# A nanobody against arsenate reductase, side chain by side chain

A proline sits in a loop of the arsenate reductase from Bergeyella zoohelcum, its rigid, nonpolar ring flanked by charged residues. Around this ring lies the site for a designed nanobody of 124 residues.

The target sequence: MLRIYHNNRCSKSRAAKEALTLCNMPFETVEYLNTPLTAEQIKTLFRKMNGVTVRDLCREKLSETATDEEIFQFLAENPKALQRPIVEYGDKAIIGRPTELVEDFLKQISNE

The starting nanobody: QVQLQESGGGLEQAGDSLRLSCAASGLTSNRFIIGWFRQAPGKEREFVAYIIWSNGYTYYTNSVKGRFTISRDNAKNTVYLQMNSLKPEDTAVYYCARVRLYRDPENPSEYDYWGQGTQVTVSS

Structure prediction before any mutation:
Amino acid sequence: MLRIYHNNRCSKSRAAKEALTLCNMPFETVEYLNTPLTAEQIKTLFRKMNGVTVRDLCREKLSETATDEEIFQFLAENPKALQRPIVEYGDKAIIGRPTELVEDFLKQISNE
Amino acid sequence: QVQLQESGGGLEQAGDSLRLSCAASGLTSNRFIIGWFRQAPGKEREFVAYIIWSNGYTYYTNSVKGRFTISRDNAKNTVYLQMNSLKPEDTAVYYCARVRLYRDPENPSEYDYWGQGTQVTVSS
Repeated sequence: MLRIYHNNRCSKSRAAKEALTLCNMPFETVEYLNTPLTAEQIKTLFRKMNGVTVRDLCREKLSETATDEEIFQFLAENPKALQRPIVEYGDKAIIGRPTELVEDFLKQISNE
Repeated sequence: QVQLQESGGGLEQAGDSLRLSCAASGLTSNRFIIGWFRQAPGKEREFVAYIIWSNGYTYYTNSVKGRFTISRDNAKNTVYLQMNSLKPEDTAVYYCARVRLYRDPENPSEYDYWGQGTQVTVSS
């Protein structure tokens, strides 16, 4: 199931959603500012990502000593700090910034 | 520690070509973007082009599309900016810079490492 974690006020998130629409694959939109993700849900998304650090998930400057667990909890409590968009398909996910990464991801999953 | 050093700037005539190099050291992953920016006298630093290191995808500002090509040499940890069909409006100090993936690579304030710059001057 293709899913986008979306913030419509973010230009990169809008661009990613448009790319998903144009590829004609059905997808679900999660408006994570309206229904915040839990720390466990954010960890699950992170485990689907390749080459991403936990700090990459956060838009805001974090303490240099913040642990991964503290960052997951912070993002759950502060959903505006979550980096967006996130695009998920099955057991894979990416941070869709810049938008070329979304296009690459959609190309890869359409060939599977 | 990431360090970037530009080279290849010079004085050219309109219509000529020039290739800039950005030698990088201290790169510990492939999850970054190298961007070229330029700053003309009295103007703000503006985005020119970037390349995503891991997959080689490129992006250009509209005014250089079709004239400039950004590329990389993985073995030399070097990024190139090939500038063809130069115009006097291309006169500027050119900077390469590095940002972690998942930031906004067109925005210079997002970049965490910068080179010292190389001057390109294009006479009419």

Every structure here is computed, and every verdict comes from a prediction about the interface rather than a binding measurement. Residues are numbered sequentially along each chain, not by an antibody scheme.

The proline is the target's Pro98, and the binder's Ile33, Tyr50 and Ile52 rest against it. The binder's CDR2 loop also meets a helix carrying the target's Glu100 and Asp104, while CDR3 reaches toward its Asp56 and Arg97. Both chains have a Leu101 and an Asp104, so ownership matters. Each mutant is built on the best design so far, the working design, and compared with it.

## CDR3 and the Arg97 loop

The first mutant has leucine in place of the binder's Tyr102. The tyrosine lies against the target's Val52, Asp56, Ile95 and Leu101, and its backbone hydrogen-bonds to Gln83 and the backbone of Arg97. This replacement is expected to reduce affinity sharply, and no reliable binding pose emerges. Leucine is hydrophobic too, but probably too small to cover the same surface.

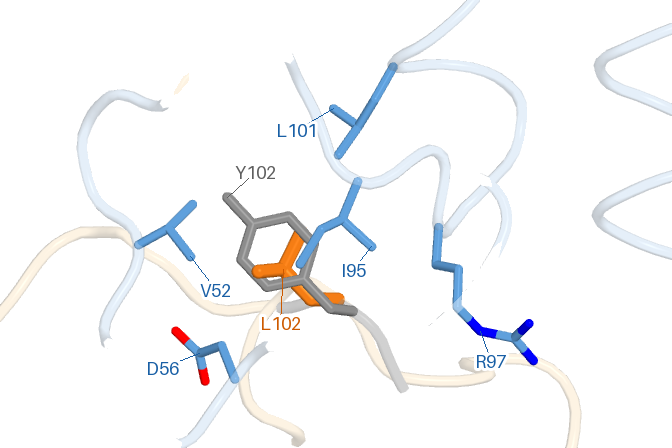
Leucine in place of Tyr102 near the target's Val52, Asp56 and Ile95, with the old side chain gray, the new one orange and target residues blue. The close-ups each come from a single predicted structure, whose polar contacts are dashed; some don't hold up in repeat predictions, and the text doesn't count them.

Next comes glutamine in place of the binder's Asp104, which only grazes the target's Arg97. The modelled interaction gets weaker, and the nanobody's placement becomes uncertain. A negative charge may be useful near that arginine even without close contact.

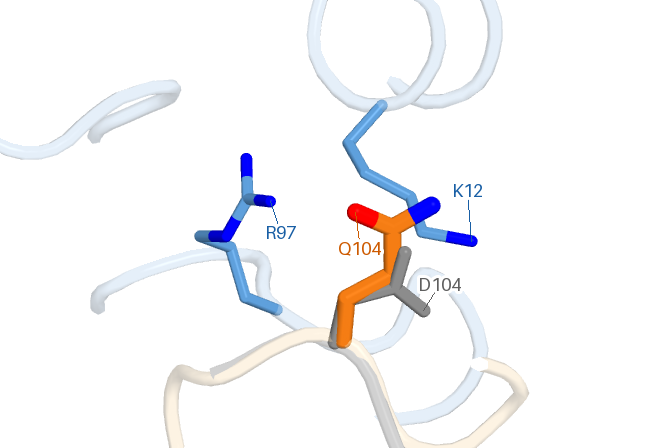
Glutamine in place of the binder's Asp104, with the target's Lys12 and Arg97.

## CDR2 and the acidic helix

The binder's Asn55 brushes the target's Leu101 and Asp104. With leucine in place of Asn55, the nanobody is expected to be a much stronger binder. The leucine settles against the target's Asp104, and elsewhere the binder's own Asp104 gains a salt bridge to Lys12. A nonpolar side chain may sit more snugly on this helix than an amide that prefers water. This mutant becomes the working design.

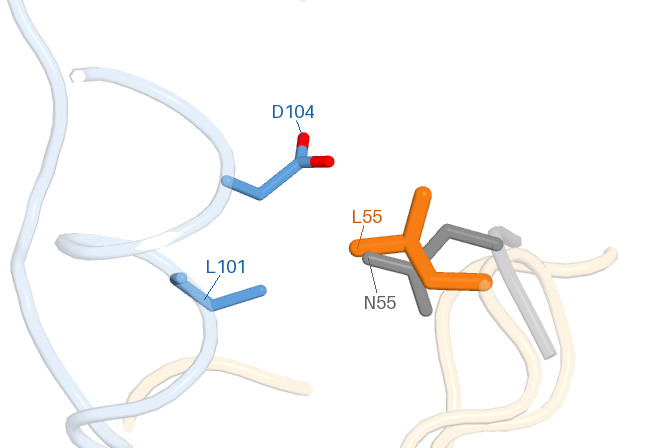
Leucine in place of Asn55, beside the target's Leu101 and Asp104.

One mutant combines alanine in place of Tyr50, isoleucine in place of Tyr57 and tryptophan in place of Tyr102. Tyr50 touches the target's Pro98 and hydrogen-bonds to Glu100, Tyr57 lies along its Glu100 and Asp104 and hydrogen-bonds to the latter, and Tyr102 covers the patch around Val52. A large drop in affinity is expected, with no dependable pose. Losing the hydroxyls that face the acidic helix could explain it, but the replacements cannot be judged separately.

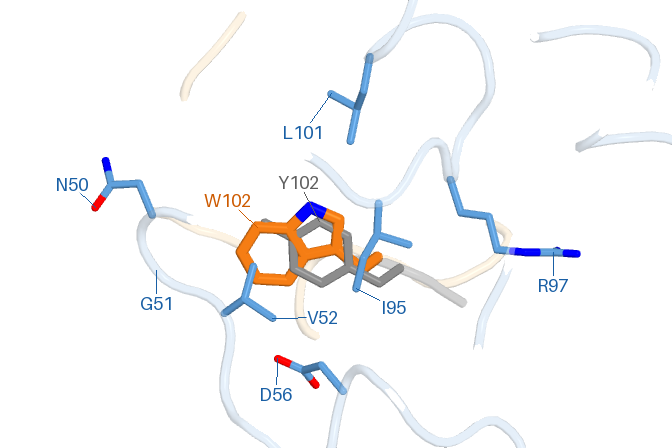
Tryptophan in place of Tyr102, among the target's Val52, Asp56, Ile95 and Arg97.

Glycine in place of Tyr50 is paired with threonine in place of Arg103. The tyrosine contacts the target's Pro98 and Glu100, and the arginine hydrogen-bonds to the backbone of its Cys58. The modelled interaction gets far weaker, again without a trustworthy pose. Glycine offers no side chain and threonine lacks arginine's reach, so either could be responsible.

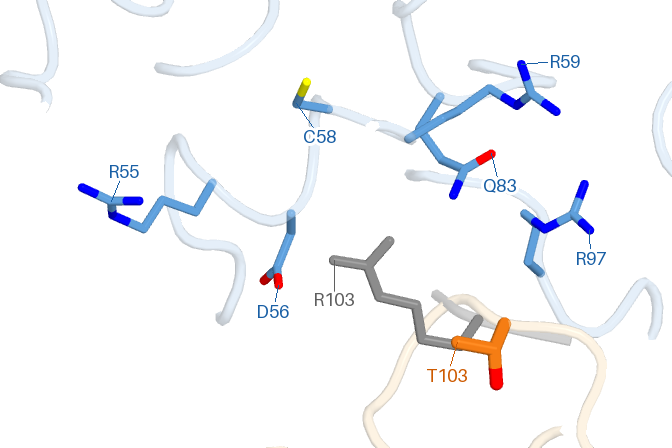
Threonine in place of Arg103, near the target's Asp56, Cys58 and Arg97.

## Around Pro98

Now the binder takes alanine in place of Ile33, phenylalanine in place of Tyr57 and glutamate in place of Asp104. The old residues respectively touch the target's Pro98, hydrogen-bond to its Asp104 and pair with its Lys12. The result is expected to be a far weaker binder. Ala33 makes no lasting contact, Phe57 keeps the packing without the hydrogen bond, and Glu104 pairs with Arg97 instead. Arg103 also lets go of the target's Cys58. These losses may add up, though none is isolated.

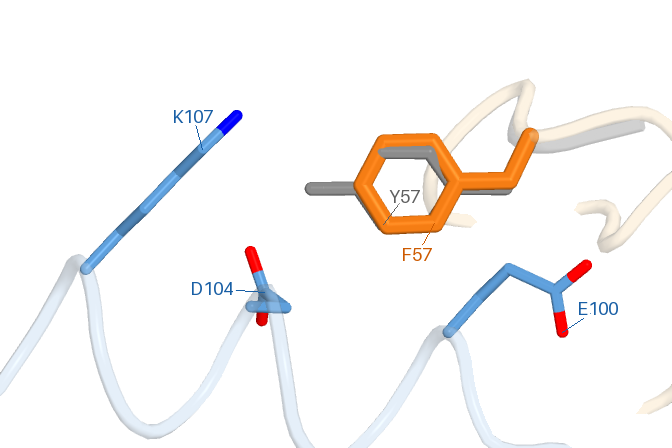
Phenylalanine in place of Tyr57, by the target's Glu100, Asp104 and Lys107.

Another mutant carries proline in place of Ile52, leucine in place of Tyr59 and methionine in place of the binder's Leu101. Ile52 rests on the target's Pro98, whereas Tyr59 only skims Glu100 and Leu101 only skims Asp56 and Arg97. Together they are expected to reduce affinity greatly. Pro52 loses steady contact, while Leu59 and Met101 remain marginal. Nearby contacts shift too: the binder's Arg31 leaves Gly51 for a salt bridge with Asp56, Tyr57 reaches the target's Leu101, and Tyr50 stops packing on Glu100. Proline may distort CDR2, but it is only one suspect.

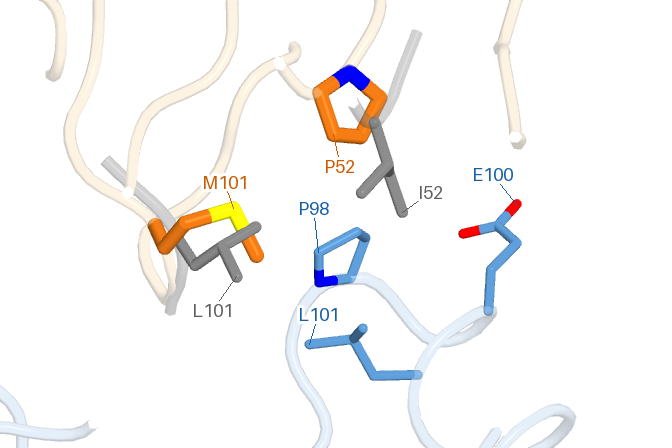
Methionine in place of the binder's Leu101 and proline in place of Ile52, with the target's Pro98, Glu100 and Leu101.

## The rim and the Val52 patch

At the rim, the binder's Arg31 leans on the target's Gly51, and Tyr59 hardly reaches Glu100. Aspartate in place of Arg31, together with serine in place of Tyr59, is expected to enhance affinity. Both new residues make only glancing contact, but the binder's Asp104 gains a salt bridge to Arg97. The local contacts do not explain the improvement well. The working design takes both replacements.

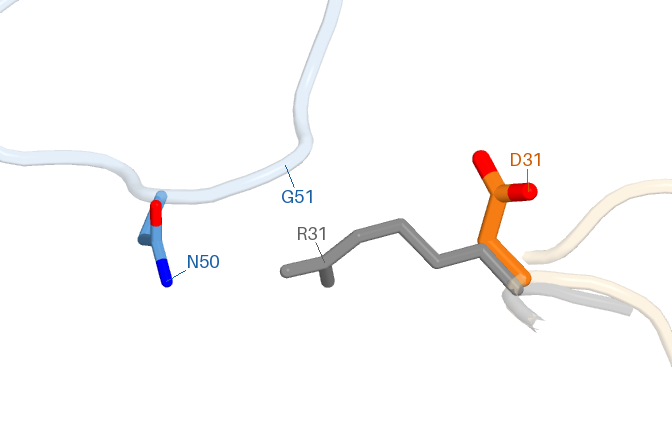
Aspartate in place of Arg31, near the target's Asn50 and Gly51.

The following mutant has leucine in place of Ile33, tryptophan in place of Tyr102 and alanine in place of Pro105. Ile33 and Pro105 both touch the target's Pro98, and Tyr102 covers the Val52 patch. The modelled interaction gets stronger. Leu33 stays on Pro98, while Ala105 has no regular contact. Trp102 keeps the backbone hydrogen bonds and the packing on Val52, Asp56 and Ile95, trading the target's Leu101 for Gly51. Its broader ring may suit the patch, but the credit belongs to the whole set, which is carried forward.

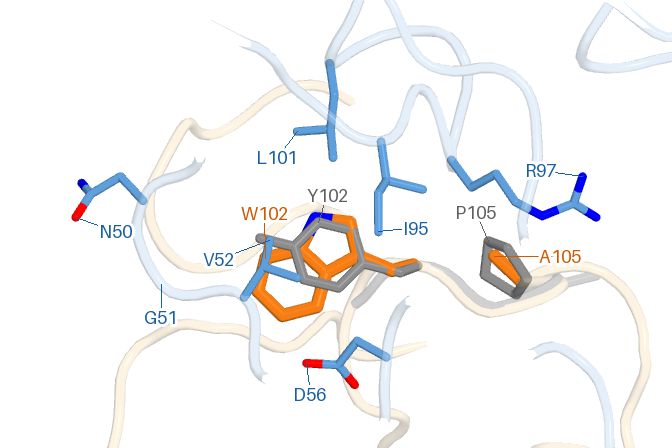
Tryptophan in place of Tyr102 and alanine in place of Pro105, with the target's Gly51, Val52, Asp56 and Ile95.

Tyrosine in place of Ser59 restores the original residue where serine only skirts the target's Glu100. Affinity is expected to stay about the same. The tyrosine is just as peripheral, although the binder's Arg100 loses its packing on Asp56. This suggests that the earlier paired gain owed more to Asp31. The working design keeps serine.

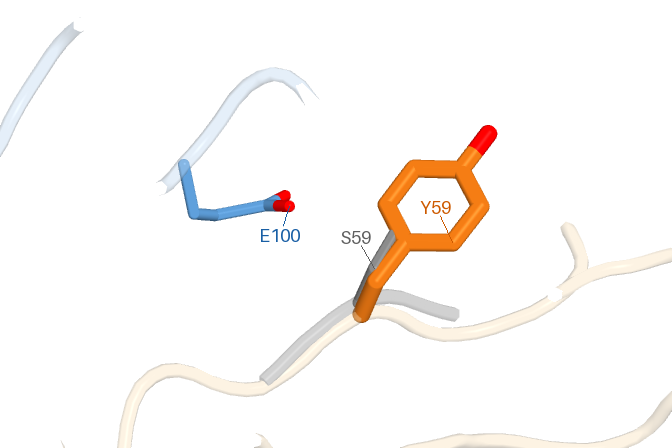
Tyrosine in place of Ser59, next to the target's Glu100.

The binder's Leu55 sits against the target's Asp104. Phenylalanine in place of Leu55 is expected to give a weaker binder. The ring lies on the target's Leu101 instead, so leucine's shape, and not simply its hydrophobicity, seems to suit this spot.

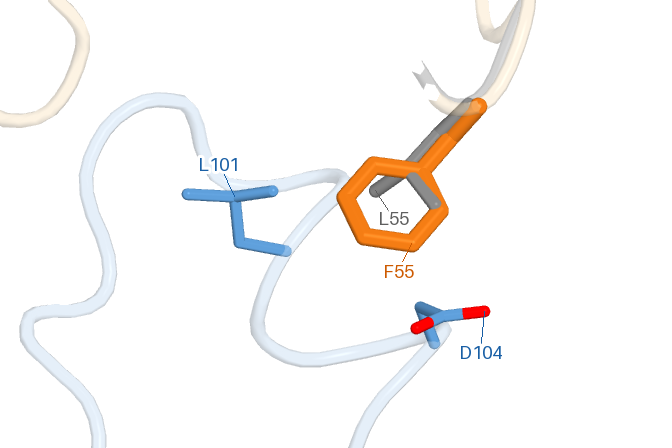
Phenylalanine in place of Leu55, with the target's Leu101 and Asp104.

Leucine in place of Trp102 changes the residue spanning the target's Gly51, Val52, Asp56 and Ile95. The modelled interaction gets much weaker. Leucine retains the backbone hydrogen bonds and most of the packing but misses Gly51, and the binder's Glu106 loses its salt bridge to Lys12. As in the first mutant, the patch appears to need a large aromatic ring.

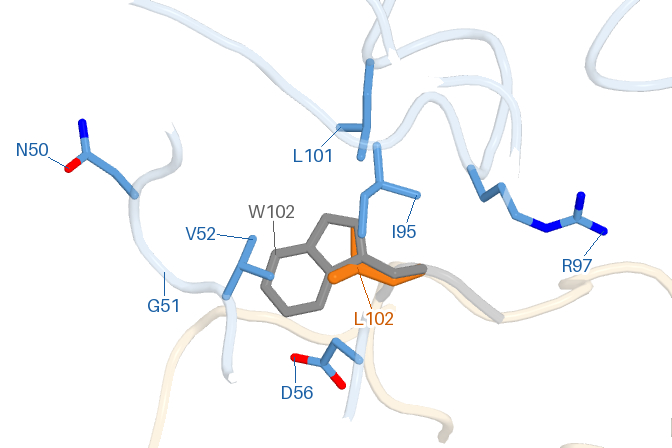
Leucine in place of Trp102, with the target's Gly51, Val52, Asp56 and Ile95.

## The charged stretch of CDR3 and its neighbors

In the working design, the backbone of Arg103 hydrogen-bonds to the target's Arg97. Histidine in place of Arg103 is expected to reduce affinity. That bond disappears, and histidine makes only faint contact with Asp56 and Arg97. The binder's Leu101 now meets the target's Leu101, while Arg100 loses its packing on Asp56. Since any of these residues could supply a backbone bond, the arginine side chain may help position the loop.

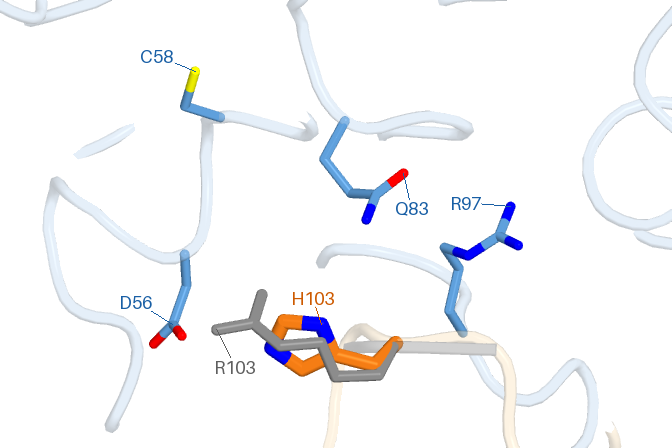
Histidine in place of Arg103, near the target's Asp56, Gln83 and Arg97.

Lysine in place of Leu55, tyrosine in place of Arg103 and tyrosine in place of Glu106 arrive together. The old residues engage the target's Asp104, Arg97 and Lys12, respectively. This mutant is expected to be a much weaker binder and has no convincing pose. Lysine might have paired with the target's Asp104, but the combination removes both leucine's packing and glutamate's salt bridge, and the cause stays unresolved.

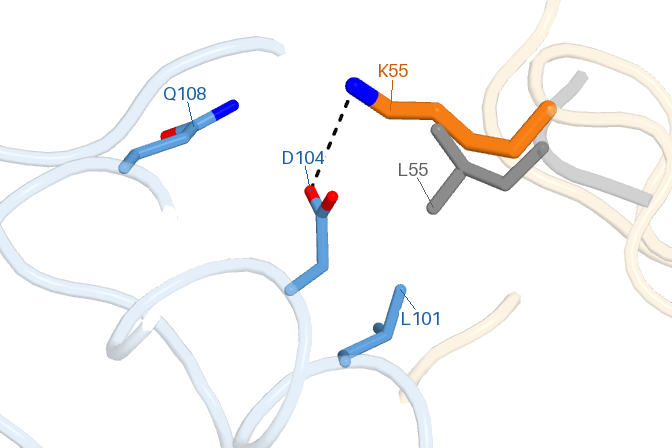
Lysine in place of Leu55, with the target's Leu101, Asp104 and Gln108.

Next are isoleucine in place of Leu33, tyrosine in place of Leu55 and tyrosine in place of Trp102, at positions touching the target's Pro98, Asp104 and Val52 patch. Expected affinity falls steeply. Yet Ile33 still touches Pro98, Tyr55 lies on the target's Leu101 and Asp104, Tyr102 regains its original contacts, and Arg103 bonds to Cys58 again. The contacts offer little explanation, though the mutant both undoes part of an earlier gain and puts a ring at position 55.

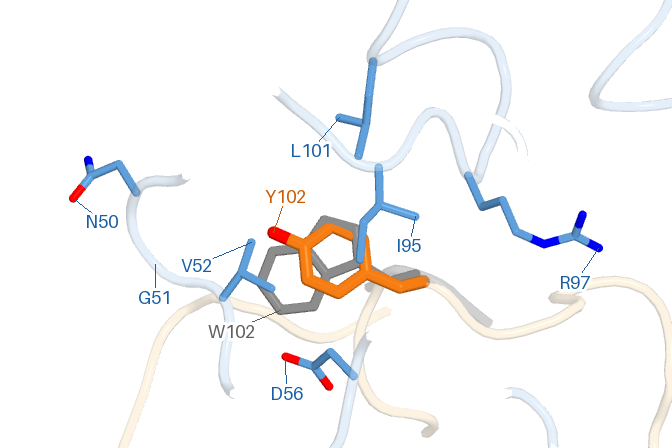
Tyrosine in place of Trp102, with the target's Gly51, Val52, Ile95 and Leu101.

The binder's Asp104 forms a salt bridge with the target's Lys12. With phenylalanine in place of Asp104, the modelled interaction gets far weaker and no credible pose remains. Like glutamine, phenylalanine removes a negative charge from a basic neighborhood, and its bulk probably adds to the cost.

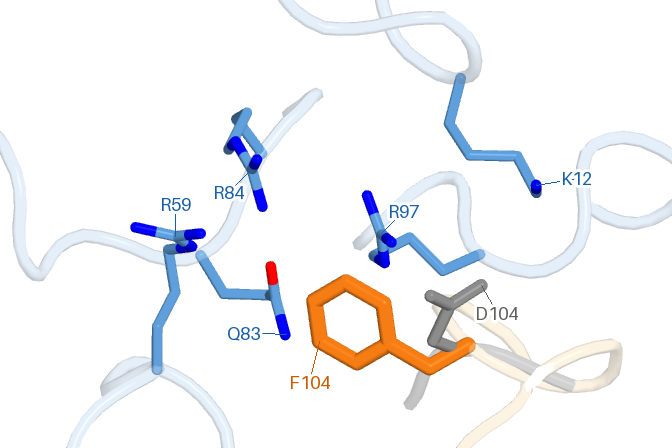
Phenylalanine in place of the binder's Asp104, laid onto the working design's pose near the target's Lys12, Arg84 and Arg97.

Asparagine in place of Tyr57 changes a residue that lies along the target's Glu100 and Asp104 and hydrogen-bonds to the latter. A weaker binder is expected. Asn57 keeps only the Glu100 contact, apparently too short to reach the aspartate. New packing of the binder's Ile52 on Glu100, and between the Leu101 residues of the two chains, does not compensate.

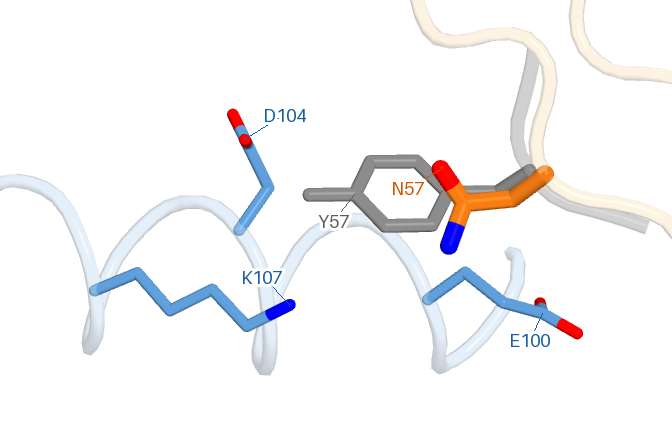
Asparagine in place of Tyr57, with the target's Glu100, Asp104 and Lys107.

## What the target wants

The best design carries Asp31, Leu33, Leu55, Ser59, Trp102 and Ala105. It is expected to be a much stronger binder than the starting nanobody, and its interface is predicted with confidence.

Its sequence: QVQLQESGGGLEQAGDSLRLSCAASGLTSNDFLIGWFRQAPGKEREFVAYIIWSLGYTSYTNSVKGRFTISRDNAKNTVYLQMNSLKPEDTAVYYCARVRLWRDAENPSEYDYWGQGTQVTVSS

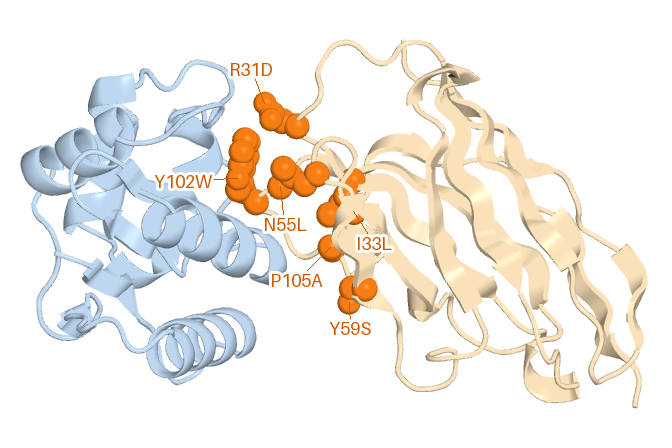
The final complex, with the target pale blue, the binder pale orange and side chains that differ from the start as orange spheres.

The predictions favor a large aromatic residue at binder position 102, covering the target's Val52, Asp56 and Ile95 while its backbone bonds to Gln83 and Arg97. Along the acidic helix, they favor leucine at 55 and tyrosine at 57. Leu33, Tyr50 and Ile52 cover the target's Pro98, although the evidence for keeping them comes only from combined replacements.

In CDR3, the predictions favor arginine at 103 and aspartate at 104. The binder's Asp104 and Glu106 pair with the target's Lys12, and Arg100, never varied, pairs with Asp56. At the rim, aspartate seems preferable at 31, while 59 accepts serine or tyrosine.

The replacements to avoid, on these predictions, are leucine at 102, a neutral residue at 104, histidine at 103, an aromatic ring at 55 and a short side chain at 57, along with combinations that strip the packing from Pro98.